The target is BolA-like protein 2: MELSSDYLREKLQRGLEAEHVEVEDTTLNRCATSFRVLVVSAKFEGKPLLQRHRLVNECLAEELPHIHAFEQKTLTPEQWTRERRK

The starting nanobody, numbered sequentially along its chain: EVQLLESGGGEVQPGGSLRLSCAASGFTLSDRLLSWYRQAPGKQREWVSTITYSGSTYYAESVKGRFTISRDNAKNTLYLQMSSLRAEDTAVYYCATWDLDASDGRASSKTYWGQGTLVTVKP

All structures and outcomes here are computed rather than measured, so every statement about binding is a prediction.

## Mutant 1: CDR1 and CDR2

The first mutant makes three replacements in the nanobody: D31->E, Y53->H and S54->A. In the starting design, D31 forms a salt bridge with target R54. Y53 lies against target R54, N57 and E58, hydrogen bonding to the last two, and S54 also bonds to E58.

Predicted affinity is lower, so the starting design remains the parent, the best design so far on which the next mutant is built. No reliable pose emerges. Alanine lacks serine's hydroxyl and histidine covers less surface than tyrosine, so either could contribute.

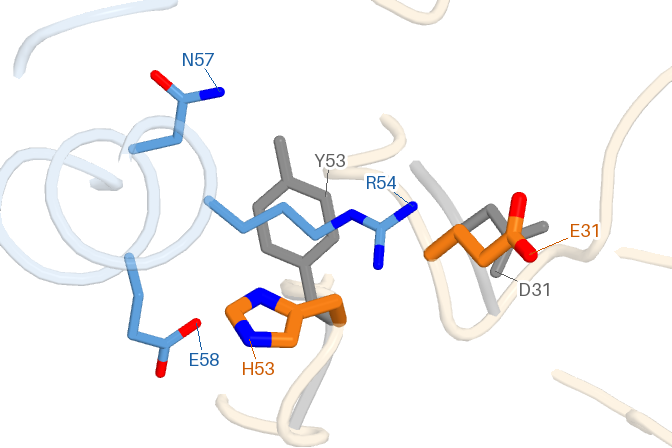
Y53->H and D31->E near target R54, N57 and E58, with old side chains in gray, new ones in orange and target residues in blue. Each close-up shows one of several predicted models, with close polar atoms joined by dashes; the text counts only contacts that most of the models share.

## Mutant 2: All three loops

Next come D31->W, Y58->R and S109->I. D31 pairs with target R54, Y58 rests on target A61 and E62, and S109 shares a backbone hydrogen bond with target F70.

The set is predicted to destabilize the complex severely, and its placement is uncertain. Losing both a salt bridge and an aromatic contact is a plausible cause.

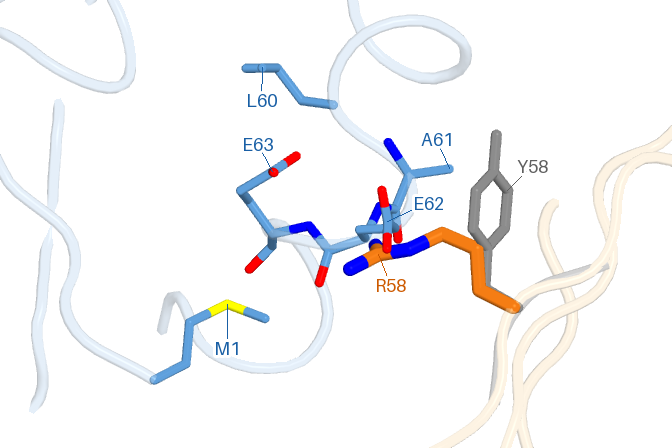
Y58->R laid onto the parent's pose, near target A61, E62 and E63.

## Mutant 3: Polar side chains in CDR3

This mutant combines S103->Y, R106->Q and A107->S. S103 has no steady partner, R106 grazes target H53, E71 and Q72, and A107 contacts H53 while bonding backbone to backbone with Q72.

Predicted affinity hardly moves, and the parent stays. Y103 brushes target L49, Q106 brushes Q72, and S107 only skims F70 and E71. This stretch seems to tolerate some rearrangement.

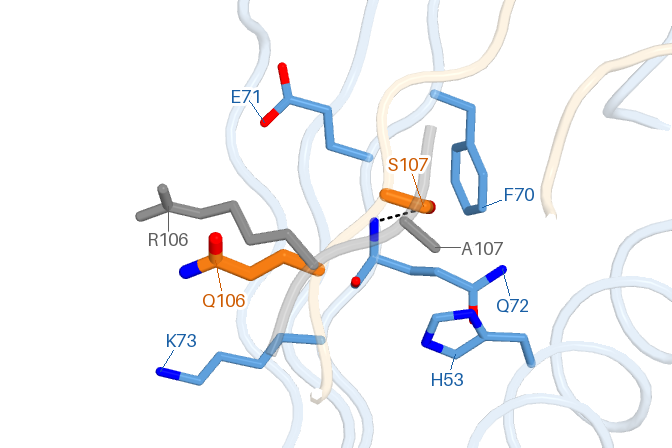
R106->Q and A107->S beside target H53, F70, E71 and Q72.

## Mutant 4: A lysine and two hydrophobes

Y58->K changes the ring resting on target A61 and E62, S103->W enlarges an unengaged residue, and A107->L alters the contact with target H53 and Q72.

Predicted affinity is far lower, with no dependable pose to inspect. The missing ring or crowding by leucine could be responsible.

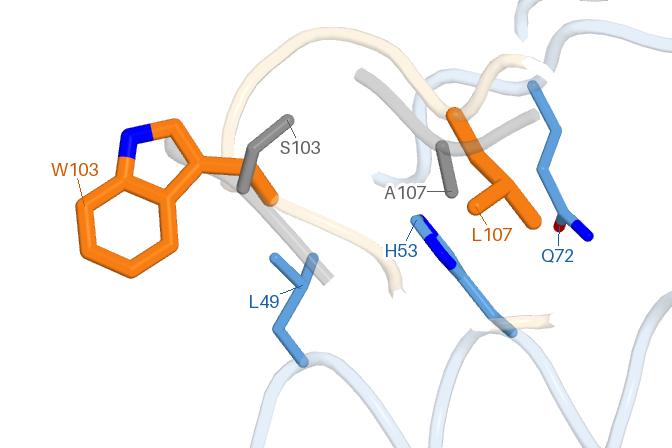
A107->L and S103->W with target L49, H53 and Q72.

## Mutant 5: A loop glycine

G105->V adds a side chain where the binder only grazes target L49, Q72 and K73.

The complex is predicted to be about as stable as before, and valine is not adopted. It does sit against target L49 and K73 and bond through its backbone to target H53, while binder R106 reaches target R36. Lost glycine flexibility may offset these extra contacts.

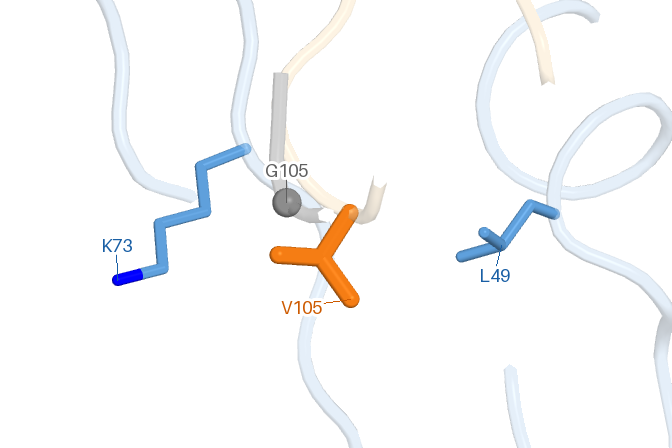
G105->V next to target L49 and K73.

## Mutant 6: Three polar contacts

D31->T, S54->F and S109->G change residues that bond to target R54, E58 and F70, respectively.

Together they are predicted to destabilize the complex greatly. The pose is unresolved, but threonine cannot form a salt bridge, phenylalanine has no hydroxyl to offer, and glycine may loosen the backbone pairing.

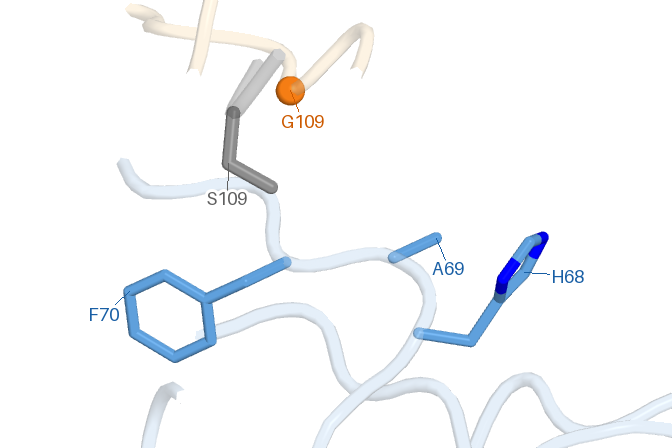
S109->G alongside target H68, A69 and F70.

## Mutant 7: Two serines and a tyrosine

Here the replacements are S56->A, Y58->R and S108->T. S56 lightly touches target E58, Y58 covers A61 and E62, and S108 skims F70 and E71.

Predicted affinity is much lower, and the binding geometry is unclear. All three mutants with a positive residue at binder position 58 fare badly, suggesting that the ring suits this spot better despite the nearby glutamates. None tests that change alone.

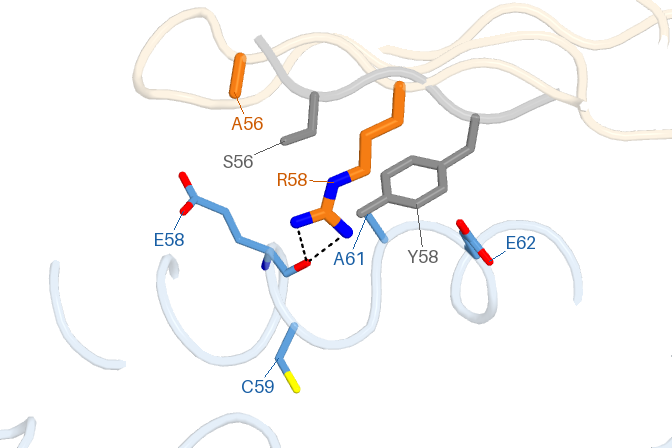
Y58->R and S56->A near target E58, A61 and E62.

## Mutant 8: Lysine at position 53

Y53->K is a single replacement of the tyrosine spanning target R54, N57 and E58.

It is predicted to destabilize the complex, and gives no trustworthy pose. Lysine could in principle pair with E58, but it lacks a broad, flat face and would bring positive charge near R54.

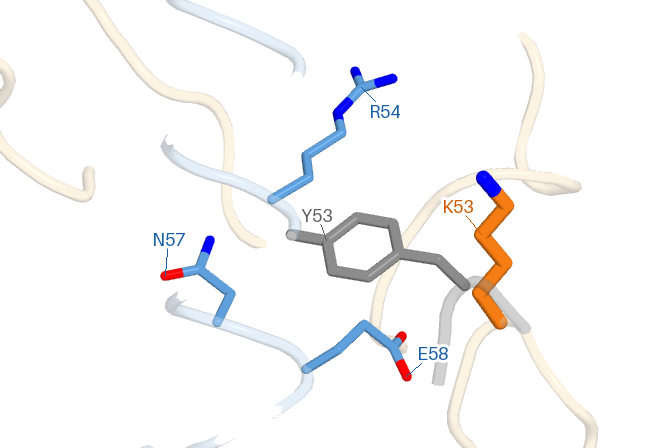
Y53->K with target R54, N57 and E58.

## Mutant 9: Three aliphatic side chains

Y53->L, W98->I and S103->V arrive together. Y53 covers the target helix around N57, W98 leans on target P65, and S103 has no lasting contact.

Predicted affinity is lower, and the new contacts cannot be assigned. Given mutant 8, the loss of tyrosine is a reasonable suspect, since leucine has neither its ring nor its hydroxyl.

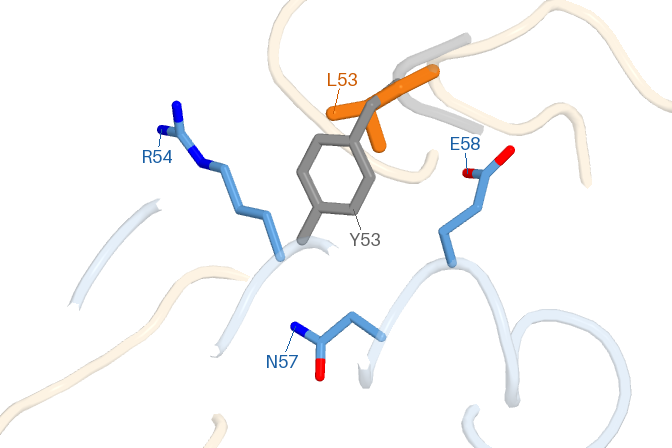
Y53->L beside target R54, N57 and E58.

## Mutant 10: Larger relatives

This mutant carries D31->E, Y53->W and G105->S. D31 and Y53 meet at target R54, while G105 passes close to target L49, Q72 and K73.

Predicted affinity falls sharply, and no convincing pose is found. Keeping an acid at 31 and an aromatic at 53 is not enough in this combination, perhaps because their exact sizes matter.

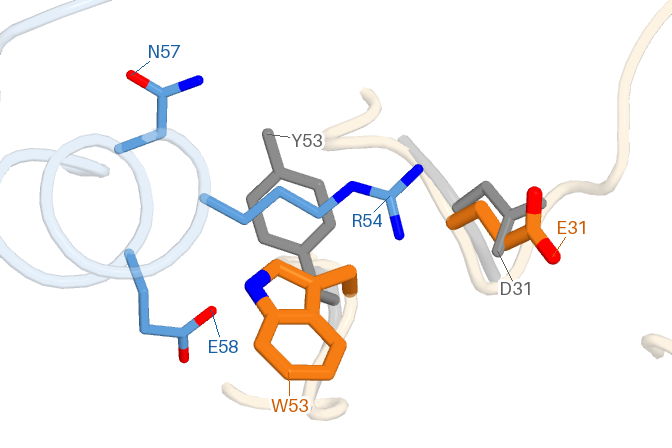
Y53->W and D31->E laid onto the parent's pose, with target R54, N57 and E58.

## Mutant 11: Position 98 alone

W98->I now appears by itself, replacing the tryptophan that leans on target P65.

The replacement is predicted to stabilize the complex, and this mutant becomes the parent. I98 only brushes target N57 and L64, but binder L100 gains contact with target R54. Removing the bulky ring may let CDR3 settle against the helix. The result also suggests that the other replacements caused the loss in mutant 9.

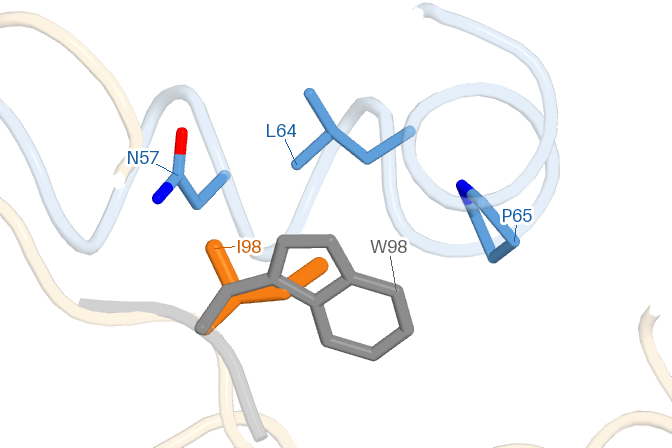
W98->I among target N57, L64 and P65.

## Mutant 12: An amide at 107

A107->N replaces the alanine that touches target H53 and pairs with the backbone of Q72.

Predicted affinity is essentially unchanged, so alanine stays. N107 lies against both target residues, though the backbone bond is no longer seen. The added contact may make up for it.

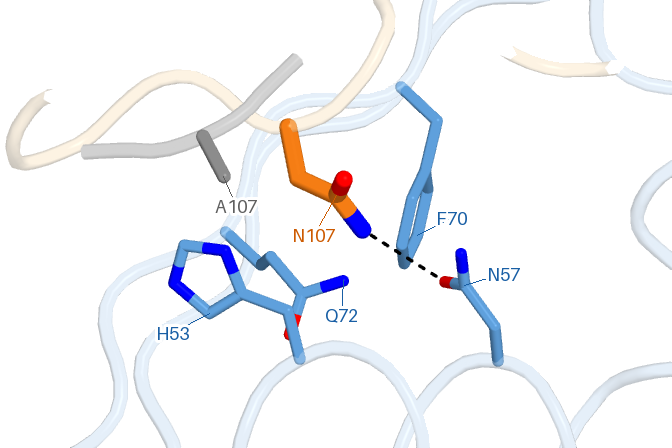
A107->N near target H53, F70 and Q72.

## Mutant 13: Two tyrosines and a glutamine

D31->Y, R106->Q and S109->Y are next. In this parent, D31 pairs with target R54, R106 lies against target R36 and K73, and S109 bonds to the backbone of target F70.

The trio is predicted to destabilize the complex strongly. Y31 still touches R54 but has no salt bridge, Q106 loses steady contact, and Y109 keeps the backbone bond while pressing on F70. Elsewhere, binder Y53 loses its bond to N57 and L100 leaves R54. A weaker hold on that target helix probably contributes.

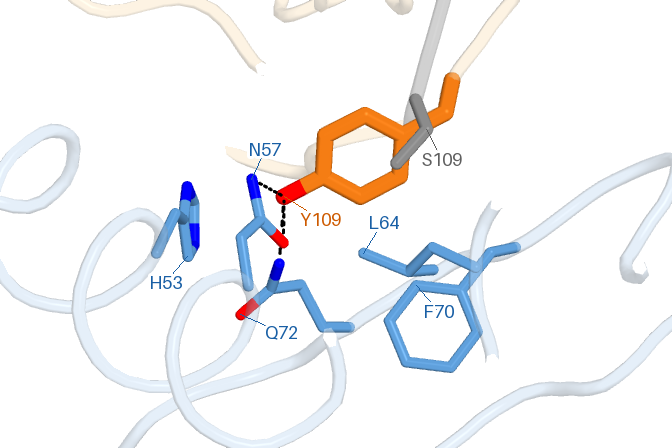
S109->Y with target H53, N57, L64 and F70.

## Mutant 14: Small changes in shape

The replacements are L33->I, A102->T and A107->G. L33 touches target N57, A102 has no steady partner, and A107 meets target H53 and Q72.

Predicted affinity is higher, and all three pass into the new parent. I33 keeps the N57 contact, T102 reaches target L50 and H53, and G107 gives up H53 while retaining its bond to Q72. Threonine may be taking over the surface that alanine 107 vacates, although the individual effects cannot be separated.

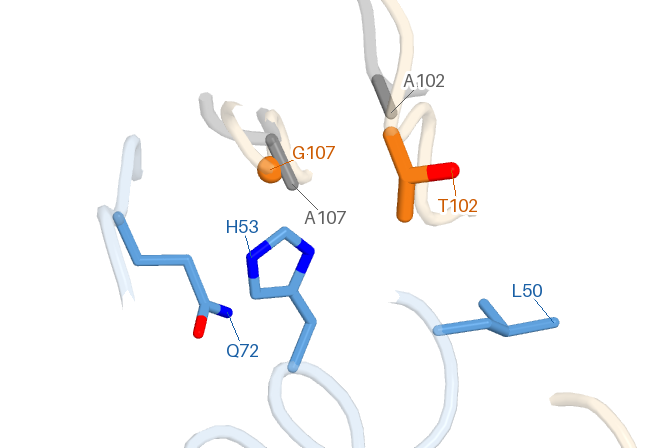
A107->G and A102->T around target L50, H53 and Q72.

## Mutant 15: One extra methyl

S108->T enlarges a residue in glancing contact with target F70 and E71.

Predicted stability holds level, and the parent is retained. T108 makes the same light contacts. Binder R106 gains a salt bridge with target E71 while Y58 loses touch with target A61, shifts that may cancel.

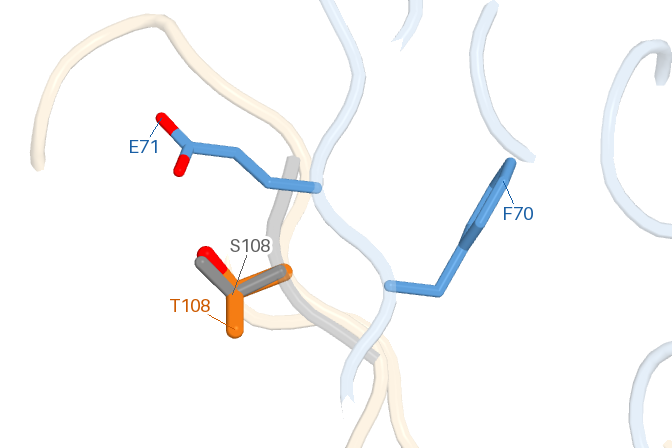
S108->T beside target F70 and E71.

## Mutant 16: Two aspartates and a threonine

D99->K, D104->G and T111->I change three CDR3 residues, none of which consistently touches the target.

They are predicted to stabilize the complex and are carried forward together. I111 now rests on target P65, a natural hydrophobic pairing, while K99 and G104 remain unengaged. The new contact is the visible explanation, but altered loop charge or flexibility could also matter.

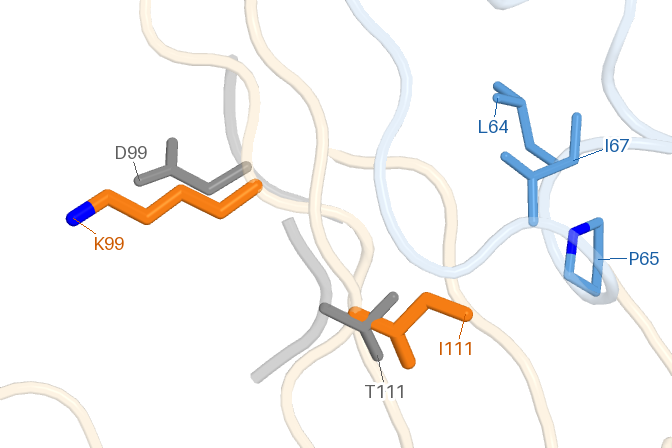
T111->I and D99->K with target L64, P65 and I67.

## Mutant 17: The middle of CDR3

This mutant has T102->N, R106->W and G107->L. In the parent, T102 touches target L49 and H53 and hydrogen bonds to the latter. R106 sits near the like charges of target R36 and K73, and G107 pairs with the backbone of Q72.

Predicted affinity is far lower. W106 spreads across target R36, E71, Q72 and K73, and L107 touches H53 while keeping its backbone bond. However, N102 disengages, binder L100 loses target R54, and S109 loses its bond to N57 and its packing against F70. The added bulk may displace the rest of the loop.

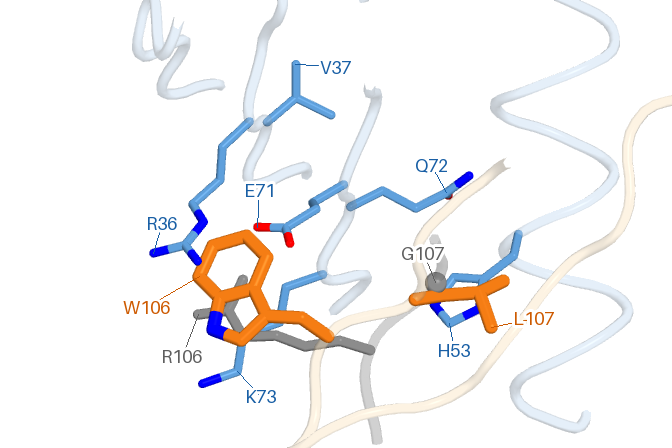
R106->W and G107->L near target R36, H53, E71, Q72 and K73.

## Mutant 18: Three additions to CDR3

S103->Y, G107->A and S109->T each enlarge a side chain. S103 has no regular partner, G107 bonds to target Q72, and S109 bonds to target N57 and F70.

The combination is predicted to destabilize the complex, leaving the parent in place. Y103 stays unengaged, T109 preserves serine's contacts, and A107 touches target H53. Meanwhile, binder T102 stops packing against H53 and L100 loses target L50. Positions 102 and 107 may compete for room around the same histidine.

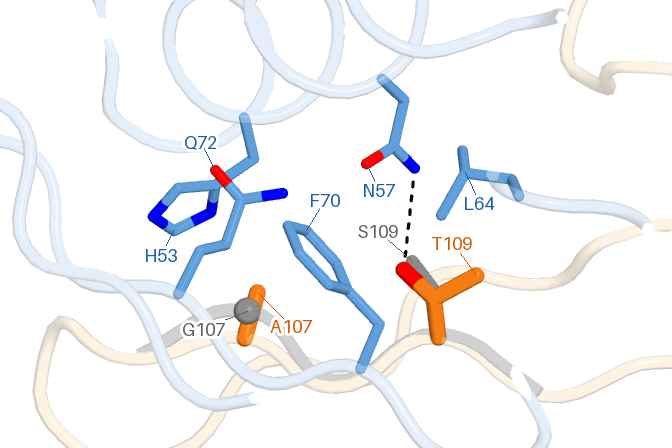
S109->T and G107->A with target H53, N57, F70 and Q72.

## What the target wants

The best design overall is mutant 16, whose predicted affinity is far higher than that of the start. It carries L33->I, W98->I, D99->K, A102->T, D104->G, A107->G and T111->I, and its interface is modeled with confidence.

Its sequence is: EVQLLESGGGEVQPGGSLRLSCAASGFTLSDRILSWYRQAPGKQREWVSTITYSGSTYYAESVKGRFTISRDNAKNTLYLQMSSLRAEDTAVYYCATIKLDTSGGRGSSKIYWGQGTLVTVKP

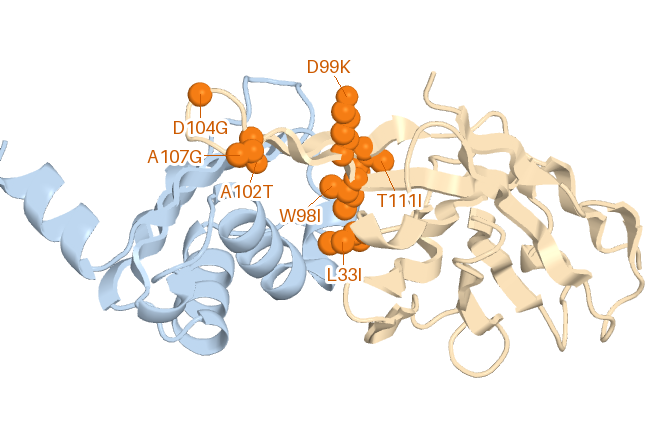
The whole final complex, with the target in pale blue, the binder in pale orange and side chains that differ from the start as orange spheres.

Along the target helix bearing R54, N57 and E58, the predictions favor keeping the original chemistry: aspartate at binder 31 for the salt bridge, tyrosine at 53 across the helix, and small hydroxyl side chains at 52 and 54 for E58. An aliphatic residue at 33 meets N57, and tyrosine at 58 rests on target E62.

Around target L64, P65 and H66, they favor hydrophobic cover from framework Y37 and W47 and from isoleucines at 98 and 111. Of the retained replacements, only W98->I shows a predicted benefit on its own. Target L49, L50 and H53 are served by leucine at binder 100 and threonine at 102, while glycine at 107 and serine at 109 pair their backbones with target Q72 and F70.

The predictions discourage replacing binder Y53 and, on the evidence of combined replacements, changing D31 or S109, putting a positive charge at 58, or crowding 106 and 107 with bulky hydrophobes. They favor new contacts that leave the existing hold on the target helix intact.